Client: My target is an EthD domain-containing protein from Byssothecium circinans: MAFNDCDCIREYLARYPSHKVGFVVYRLTYKDDTEWAKFMDHLNAITRKKLERTSDDDLFASIDWSVQDDPSLDGLDTDQVRERFQQWVKDDSAGYDRKAASDVYPRHMACVAVDQSHVDMVLQDISSSDANYRPQAFVQLVSINRREYINDRKRDGYMFPDLRSLFPRIYSLLEAPGWESAYRDCM

My starting antibody Fv is: VH: QVQLVQSGAEVKKPGSSVKVSCKASGYAFNRYAIHWVRQAPGQGLEWMGVIEPFNGYTDYNQRFKGRVTITADESTSTAYMELSSLRSEDTAVYYCARVMGRGPILAYWGQGTLVTVSS VL: DIVMTQTPLSLSVTPGQPASISCRSSRSLVNNLGNNELHWYLQKPGQSPQLLIYKASNREIGVPDRFSGSGSGTDFTLKISRVEAEDVGVYYCSQSLELPLTFGQGTKLEIK

Folding the sequences together gives this model.
Amino acid sequence: MAFNDCDCIREYLARYPSHKVGFVVYRLTYKDDTEWAKFMDHLNAITRKKLERTSDDDLFASIDWSVQDDPSLDGLDTDQVRERFQQWVKDDSAGYDRKAASDVYPRHMACVAVDQSHVDMVLQDISSSDANYRPQAFVQLVSINRREYINDRKRDGYMFPDLRSLFPRIYSLLEAPGWESAYRDCM
Amino acid sequence: QVQLVQSGAEVKKPGSSVKVSCKASGYAFNRYAIHWVRQAPGQGLEWMGVIEPFNGYTDYNQRFKGRVTITADESTSTAYMELSSLRSEDTAVYYCARVMGRGPILAYWGQGTLVTVSS
Amino acid sequence: DIVMTQTPLSLSVTPGQPASISCRSSRSLVNNLGNNELHWYLQKPGQSPQLLIYKASNREIGVPDRFSGSGSGTDFTLKISRVEAEDVGVYYCSQSLELPLTFGQGTKLEIK
């Protein structure tokens, strides 16, 4: 019997029924609120479509991107985003009746950082009328850890997943088997 | 829904080998580590080793190194533990257990396999 | 290896009364993220061990709220607020900070 990415997420939610899933999203560009809204609409549309393919669209209601939308975030680099996320995780952990460790909860393992180049790629993807167009949009996924192991070597703690792979694929791989598997799937 | 079903009890002579199976169901077998733990009669729990099916990594308790081999067959969703050069002290119940997430929190346990080593 | 020491090794309790089991580790079990890598298992008579509490204080699904875990570093406690007949068995603490995984000697809980 084949089990899909959503089965891992459902196992988590069975232990933590009140928890949300999905990555915290950091908005790093404040050029245009309409462009931002199109980015978020597209993220949600892709995610819903992926869940529908496996008849898991009920999980969409459990997703909370918890968008960090503050002009002070404009242009932050990866390390600055990581510092904000580490604090966000501390605050979020304090609010839960049953704490989840970072090694079982992907929402606490990594966050999404979105700059203007990522928004621009989504705008390009949604504007194409060519039937042969291949979507190209991606985002930065930032680990809570500065470094992560790949093949027993420490590498910088970030990757660039296609938007189409972000959830449930990359999200579930962070829970099990972990960062290296998600990184390899991303490449 | 996660289940680990182990092979049946075995009676073995000293010097022989035993191979215990652990068939997994209800989850994506390749994603989660399987640990092996044994319990001699009237005694506590002793960790033997681990396999990570997703990358083939194994590690063993050094007191068993050279006698224990842990393998996994993804096509049948089955993990195996083989203990060689059996001694009477190896008489125990052998358990397989699946981790929660990627950390070694043993959330799901097989029913155990009694291995009796006697002359 | 990290040595895990439980006290008491045996405990006889009148139904409805509280019980408390202590577990000490030879080294701090706090990992680099601030979590305690300490877990509690119950082995009921004739059964496999089952996870009760993980990361010192988190109840596994299906575990009644009369079970609670506390402690940090090297000293940990499992408490049962009101013992019931179904709680009989052997309780083990375990560490997962490093391999080999190691367990306490066990605490046998009996009903008077």

How does it sit?

Consultant: Structures and binding changes here are computed, not measured. Numbering is sequential along each chain; residues belong to the target unless marked VH or VL. VH CDR-H1 lies against Cys8 and the Ser172–Pro177 stretch, CDR-H3 reaches Glu11 and Arg15, and VL CDR-L2 pairs charges with Arg15 and Asp103.

Client: VH Arg31, in CDR-H1, salt-bridges Asp5 and hydrogen-bonds to Ser172 and Ala176. Would Arg31→Ser be a step backward?

Consultant: Yes, predicted binding worsens sharply. No reliable docking emerges; serine is probably too short to replace those bonds, and it lacks the charge.

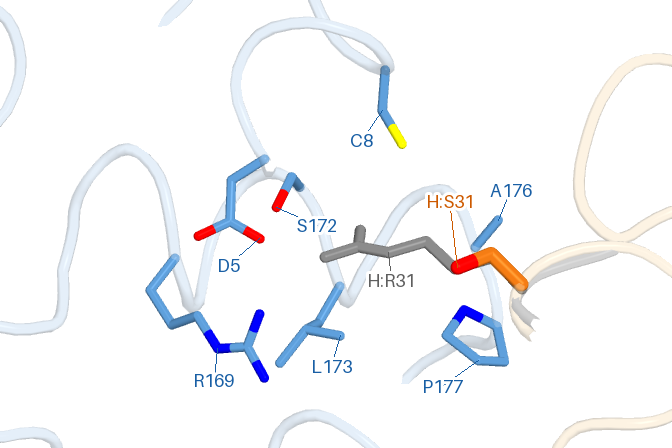
VH Arg31→Ser overlaid on the earlier pose near Asp5 and Ser172, with the old side chain gray, the new orange and target residues blue. Throughout, dashed lines are the polar contacts of just the one model drawn; the text counts only contacts that most of the models share.

Client: VH Arg102, in CDR-H3, touches Met109 and bonds backbone-to-backbone with Glu175. Would VH Arg31→Phe/Arg102→Gln be preferred over the baseline?

Consultant: No, the baseline is predicted to bind far better. The placement is again uncertain. Losing VH Arg31 could suffice, leaving the glutamine's effect unknown.

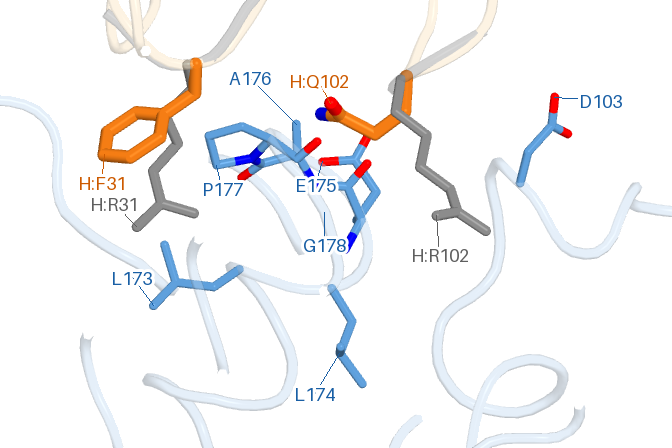
VH Arg31→Phe/Arg102→Gln overlaid on the earlier pose near Leu173, Glu175 and Pro177.

Client: VH Phe54, in CDR-H2, rests on Pro177. What does Phe54→Tyr do to affinity?

Consultant: Raises it, in the model. Tyrosine keeps Pro177 and adds Leu173 and Ser181, probably because its hydroxyl extends the ring's reach. This becomes the baseline.

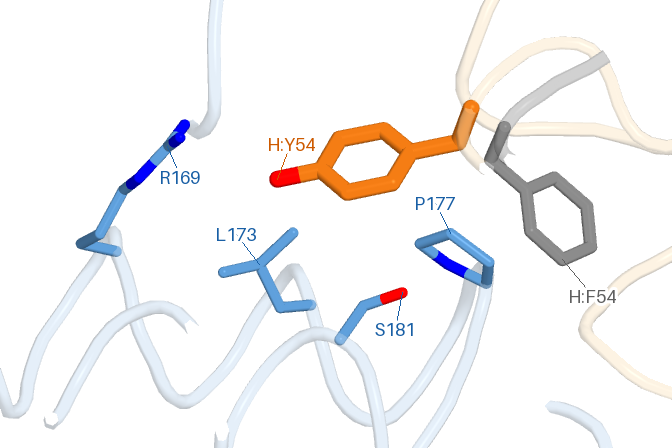
VH Phe54→Tyr with Leu173, Pro177 and Ser181.

Client: VH Tyr27 grazes Phe3 and Glu11; VL Asn58, in CDR-L2, grazes Arg98 and Lys99. Does binding rise after VH Tyr27→Phe/VL Asn58→Thr?

Consultant: No, it is predicted to fall. The threonine hydrogen-bonds to Asp97, but the phenylalanine only skims Phe3, and VH Tyr54 loses Leu173. Neither edit can be singled out.

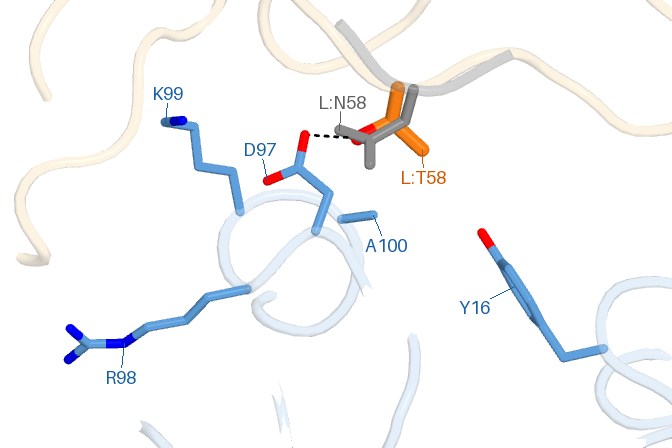
VL Asn58→Thr with Asp97, Arg98 and Lys99.

Client: VH Gly101, in CDR-H3, only brushes Asp103, Val104, Glu175 and Ala176. Does VH Gly101→Phe/VL Asn58→Tyr help or harm?

Consultant: It helps predicted binding, and both edits carry forward. The phenylalanine nestles among Tyr12, Arg15, Tyr16, Val104 and Glu175, while the tyrosine meets Asp97. Filling the space beside glycine plausibly buries greasy surface, though the credit cannot be divided.

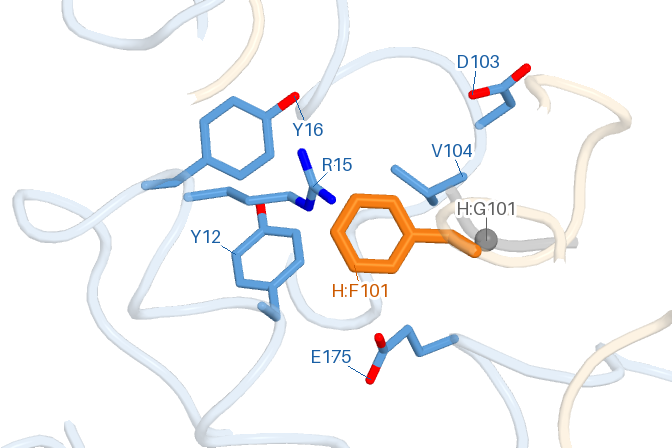
VH Gly101→Phe with Tyr12, Arg15, Tyr16 and Val104.

Client: VL Leu33, in CDR-L1, contacts Ser102 and Asp103; VL Glu60, in CDR-L2, salt-bridges Arg15. Judge VL Leu33→Phe/Glu60→Asp: does binding drop?

Consultant: No, the prediction holds steady, so the baseline stays. The ring touches just Asp103, and the shorter acid still pairs with Arg15, apparently preserving what matters.

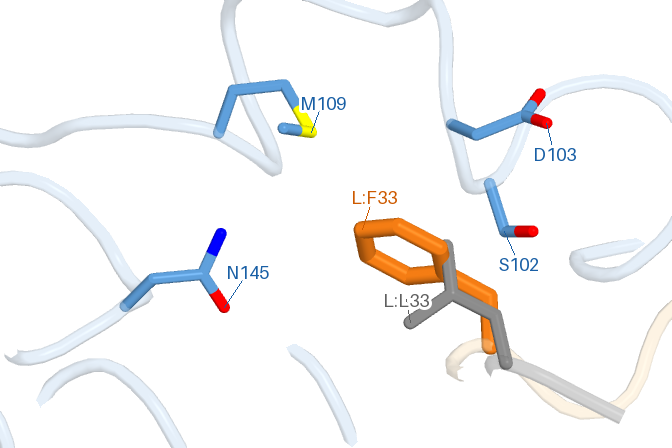
VL Leu33→Phe with Ser102 and Asp103.

Client: VH Pro104, in CDR-H3, has no lasting target contact. Would VH Pro104→Asn/VL Glu60→Asp be a step backward?

Consultant: No, computationally more like standing still. The asparagine finds no steady partner either, and the Arg15 bridge survives. Neither edit is kept.

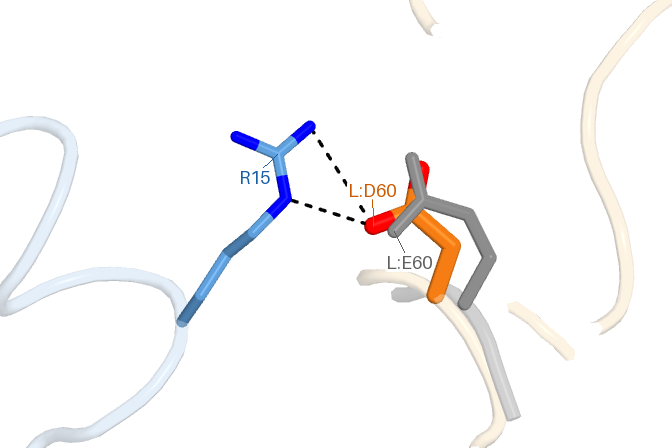
VL Glu60→Asp with Arg15.

Client: VL Ala56 makes no steady contact, while VH Arg31 holds Asp5, Cys8, Ser172, Leu173 and Ala176. Would VH Arg31→Lys/VL Ala56→Gly beat the baseline?

Consultant: No, the baseline is expected to bind better. Lysine keeps Asp5, Cys8 and Ser172 but loses Leu173 and the Ala176 backbone bond. Arginine's broad, branched tip may matter beyond charge, although the glycine, still without contacts, could contribute by loosening its loop.

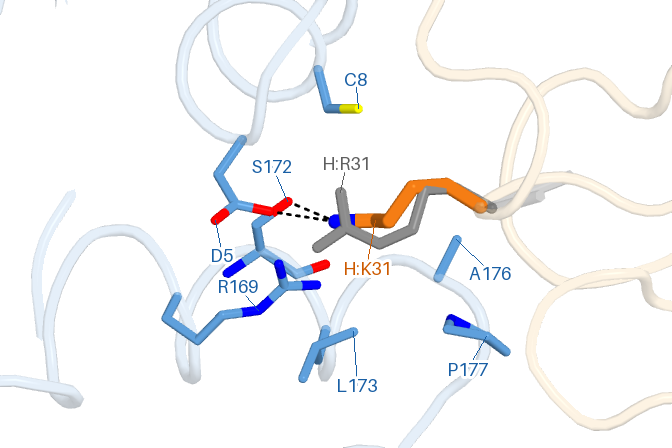
VH Arg31→Lys with Asp5, Ser172, Leu173 and Ala176.

Client: VH Arg102 now hydrogen-bonds to Asp103's backbone and lies against Pro177. What does Arg102→Pro do to affinity?

Consultant: Lowers the predicted affinity. Proline touches Glu175 instead, and VH Tyr54 loses Leu173 and Ser181. Proline cannot donate hydrogen bonds and restricts the backbone, either of which could be the cause.

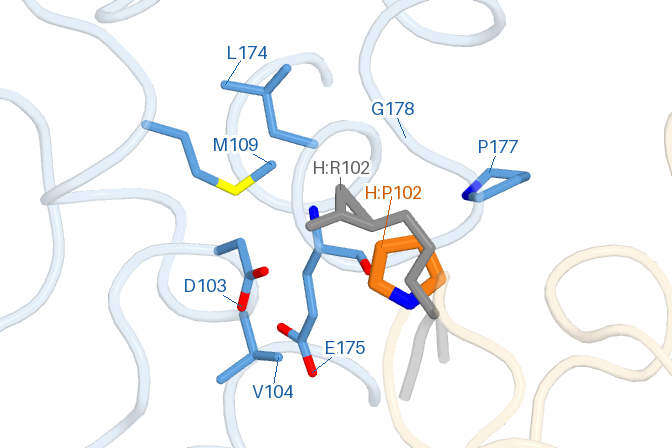
VH Arg102→Pro with Asp103, Glu175 and Pro177.

Client: VH Gly26 skims Phe3, and VH Arg31 bridges to Asp5. Does binding rise after VH Gly26→Leu/Arg31→Leu?

Consultant: No, it falls steeply in the model. VH Leu26 settles against Phe3 and VH Leu31 against Pro177, but the arginine's polar bonds vanish. Greasy contact seems a poor substitute.

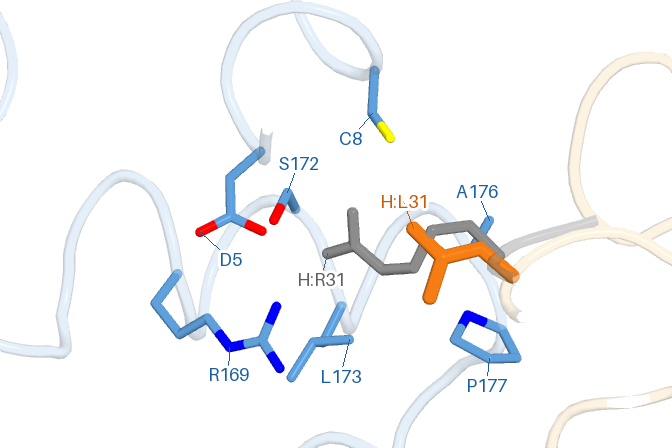
VH Arg31→Leu with Asp5, Ser172 and Pro177.

Client: In CDR-H1, VH Tyr32 leans on Cys8 and Ala176, and VH Tyr27 grazes Phe3 and Glu11. Does VH Tyr27→Ser/Tyr32→His help or harm?

Consultant: Neither, really, as predicted, so the baseline stands. Serine makes no steady contact and histidine only brushes Glu11 and Ala176, suggesting neither tyrosine is essential.

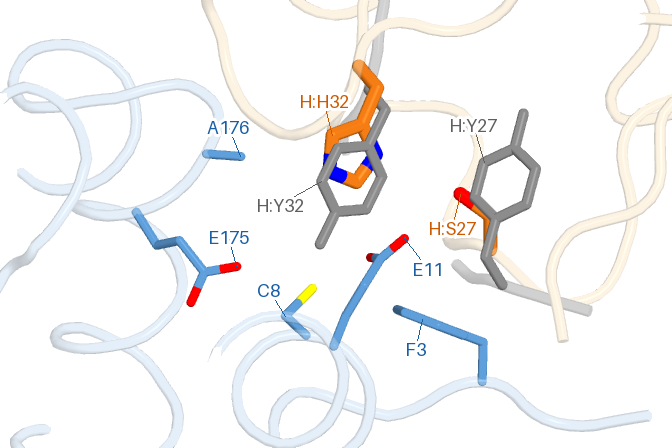
VH Tyr27→Ser/Tyr32→His with Phe3, Cys8, Glu11 and Ala176.

Client: VH Ala28 lightly touches Phe3 and Cys8. Judge VH Ala28→Asp/Tyr32→Arg: does binding drop?

Consultant: No, modelled binding holds steady, and neither edit is retained. The arginine salt-bridges Glu175 and the aspartate skims Phe3, while VH Tyr54 loses Leu173 and Ser181. Gains and losses may cancel.

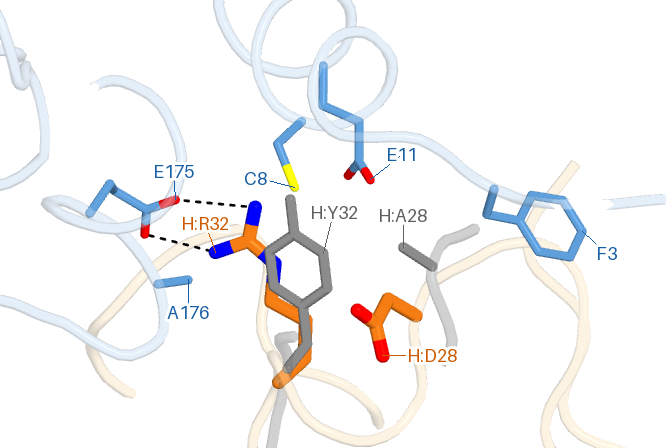
VH Ala28→Asp/Tyr32→Arg with Phe3, Glu11 and Glu175.

Client: The baseline still has VH Tyr32 on Cys8 and Ala176, and VL Glu60 on Arg15. Would VH Tyr32→Arg/VL Glu60→Asp be a step backward?

Consultant: No, a predicted step forward, and the new baseline. The arginine now bridges both Glu11 and Glu175, and the aspartate keeps Arg15. Linking those acids may explain the gain, but each edit was neutral with other partners, so the credit belongs to the pair.

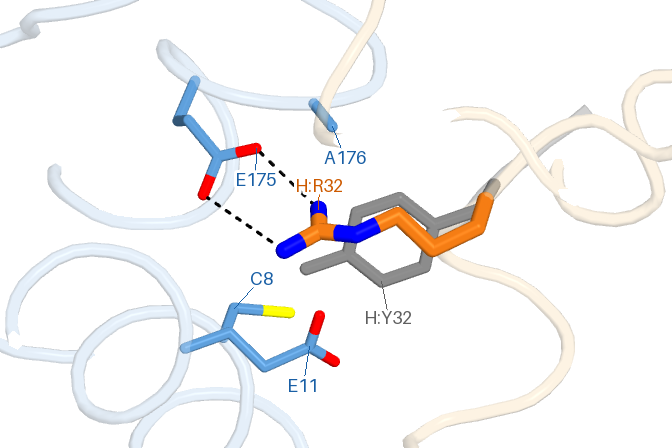
VH Tyr32→Arg with Glu11 and Glu175.

Client: VH Arg31 retains its bonds to Asp5, Ser172 and Ala176, and VL Leu33 touches Ser102 and Asp103. Would VH Arg31→Tyr/VL Leu33→Ile be preferred?

Consultant: No, predictions strongly favor the baseline. Tyrosine merely grazes Cys8, Arg169 and Ala176, isoleucine keeps only Asp103, and VH Arg32 loses Glu11. Given the other VH Arg31 mutants, that substitution is the likelier cause.

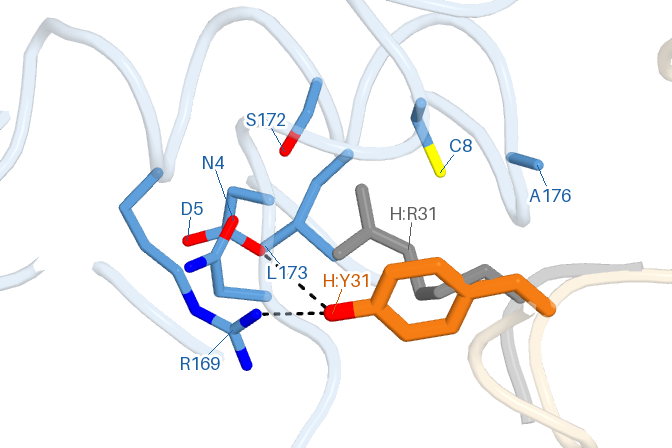
VH Arg31→Tyr with Asp5, Cys8, Arg169 and Ala176.

Client: Which design comes out best?

Consultant: The one carrying VH Tyr32→Arg/Phe54→Tyr/Gly101→Phe and VL Asn58→Tyr/Glu60→Asp, predicted to bind far better than the start, with a confidently modelled interface: VH: QVQLVQSGAEVKKPGSSVKVSCKASGYAFNRRAIHWVRQAPGQGLEWMGVIEPYNGYTDYNQRFKGRVTITADESTSTAYMELSSLRSEDTAVYYCARVMFRGPILAYWGQGTLVTVSS VL: DIVMTQTPLSLSVTPGQPASISCRSSRSLVNNLGNNELHWYLQKPGQSPQLLIYKASYRDIGVPDRFSGSGSGTDFTLKISRVEAEDVGVYYCSQSLELPLTFGQGTKLEIK

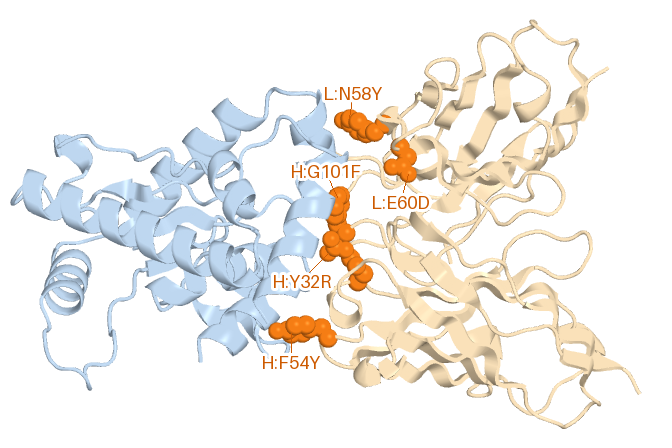
The final complex, target pale blue and binder pale orange, with side chains that differ from the start as orange spheres.

Client: What does this target want from a binder?

Consultant: The predictions favor arginine at VH 31, engaging Asp5, Ser172 and Ala176 despite the nearby positive Arg169. They favor tyrosine at VH 54 over Leu173, Pro177 and Ser181, and arginine at VH 102 for hydrogen bonding near Asp103.

Supported only as pairs are phenylalanine at VH 101, amid Tyr12, Tyr16 and Val104, with tyrosine at VL 58, finally resting on Tyr96 and Ala100; and arginine at VH 32, between Glu11 and Glu175, with aspartate at VL 60, facing Arg15.

They argue against proline at VH 102 and, above all, replacing VH Arg31: the lysine mutant fares worse, and every mutant uncharged there fares far worse.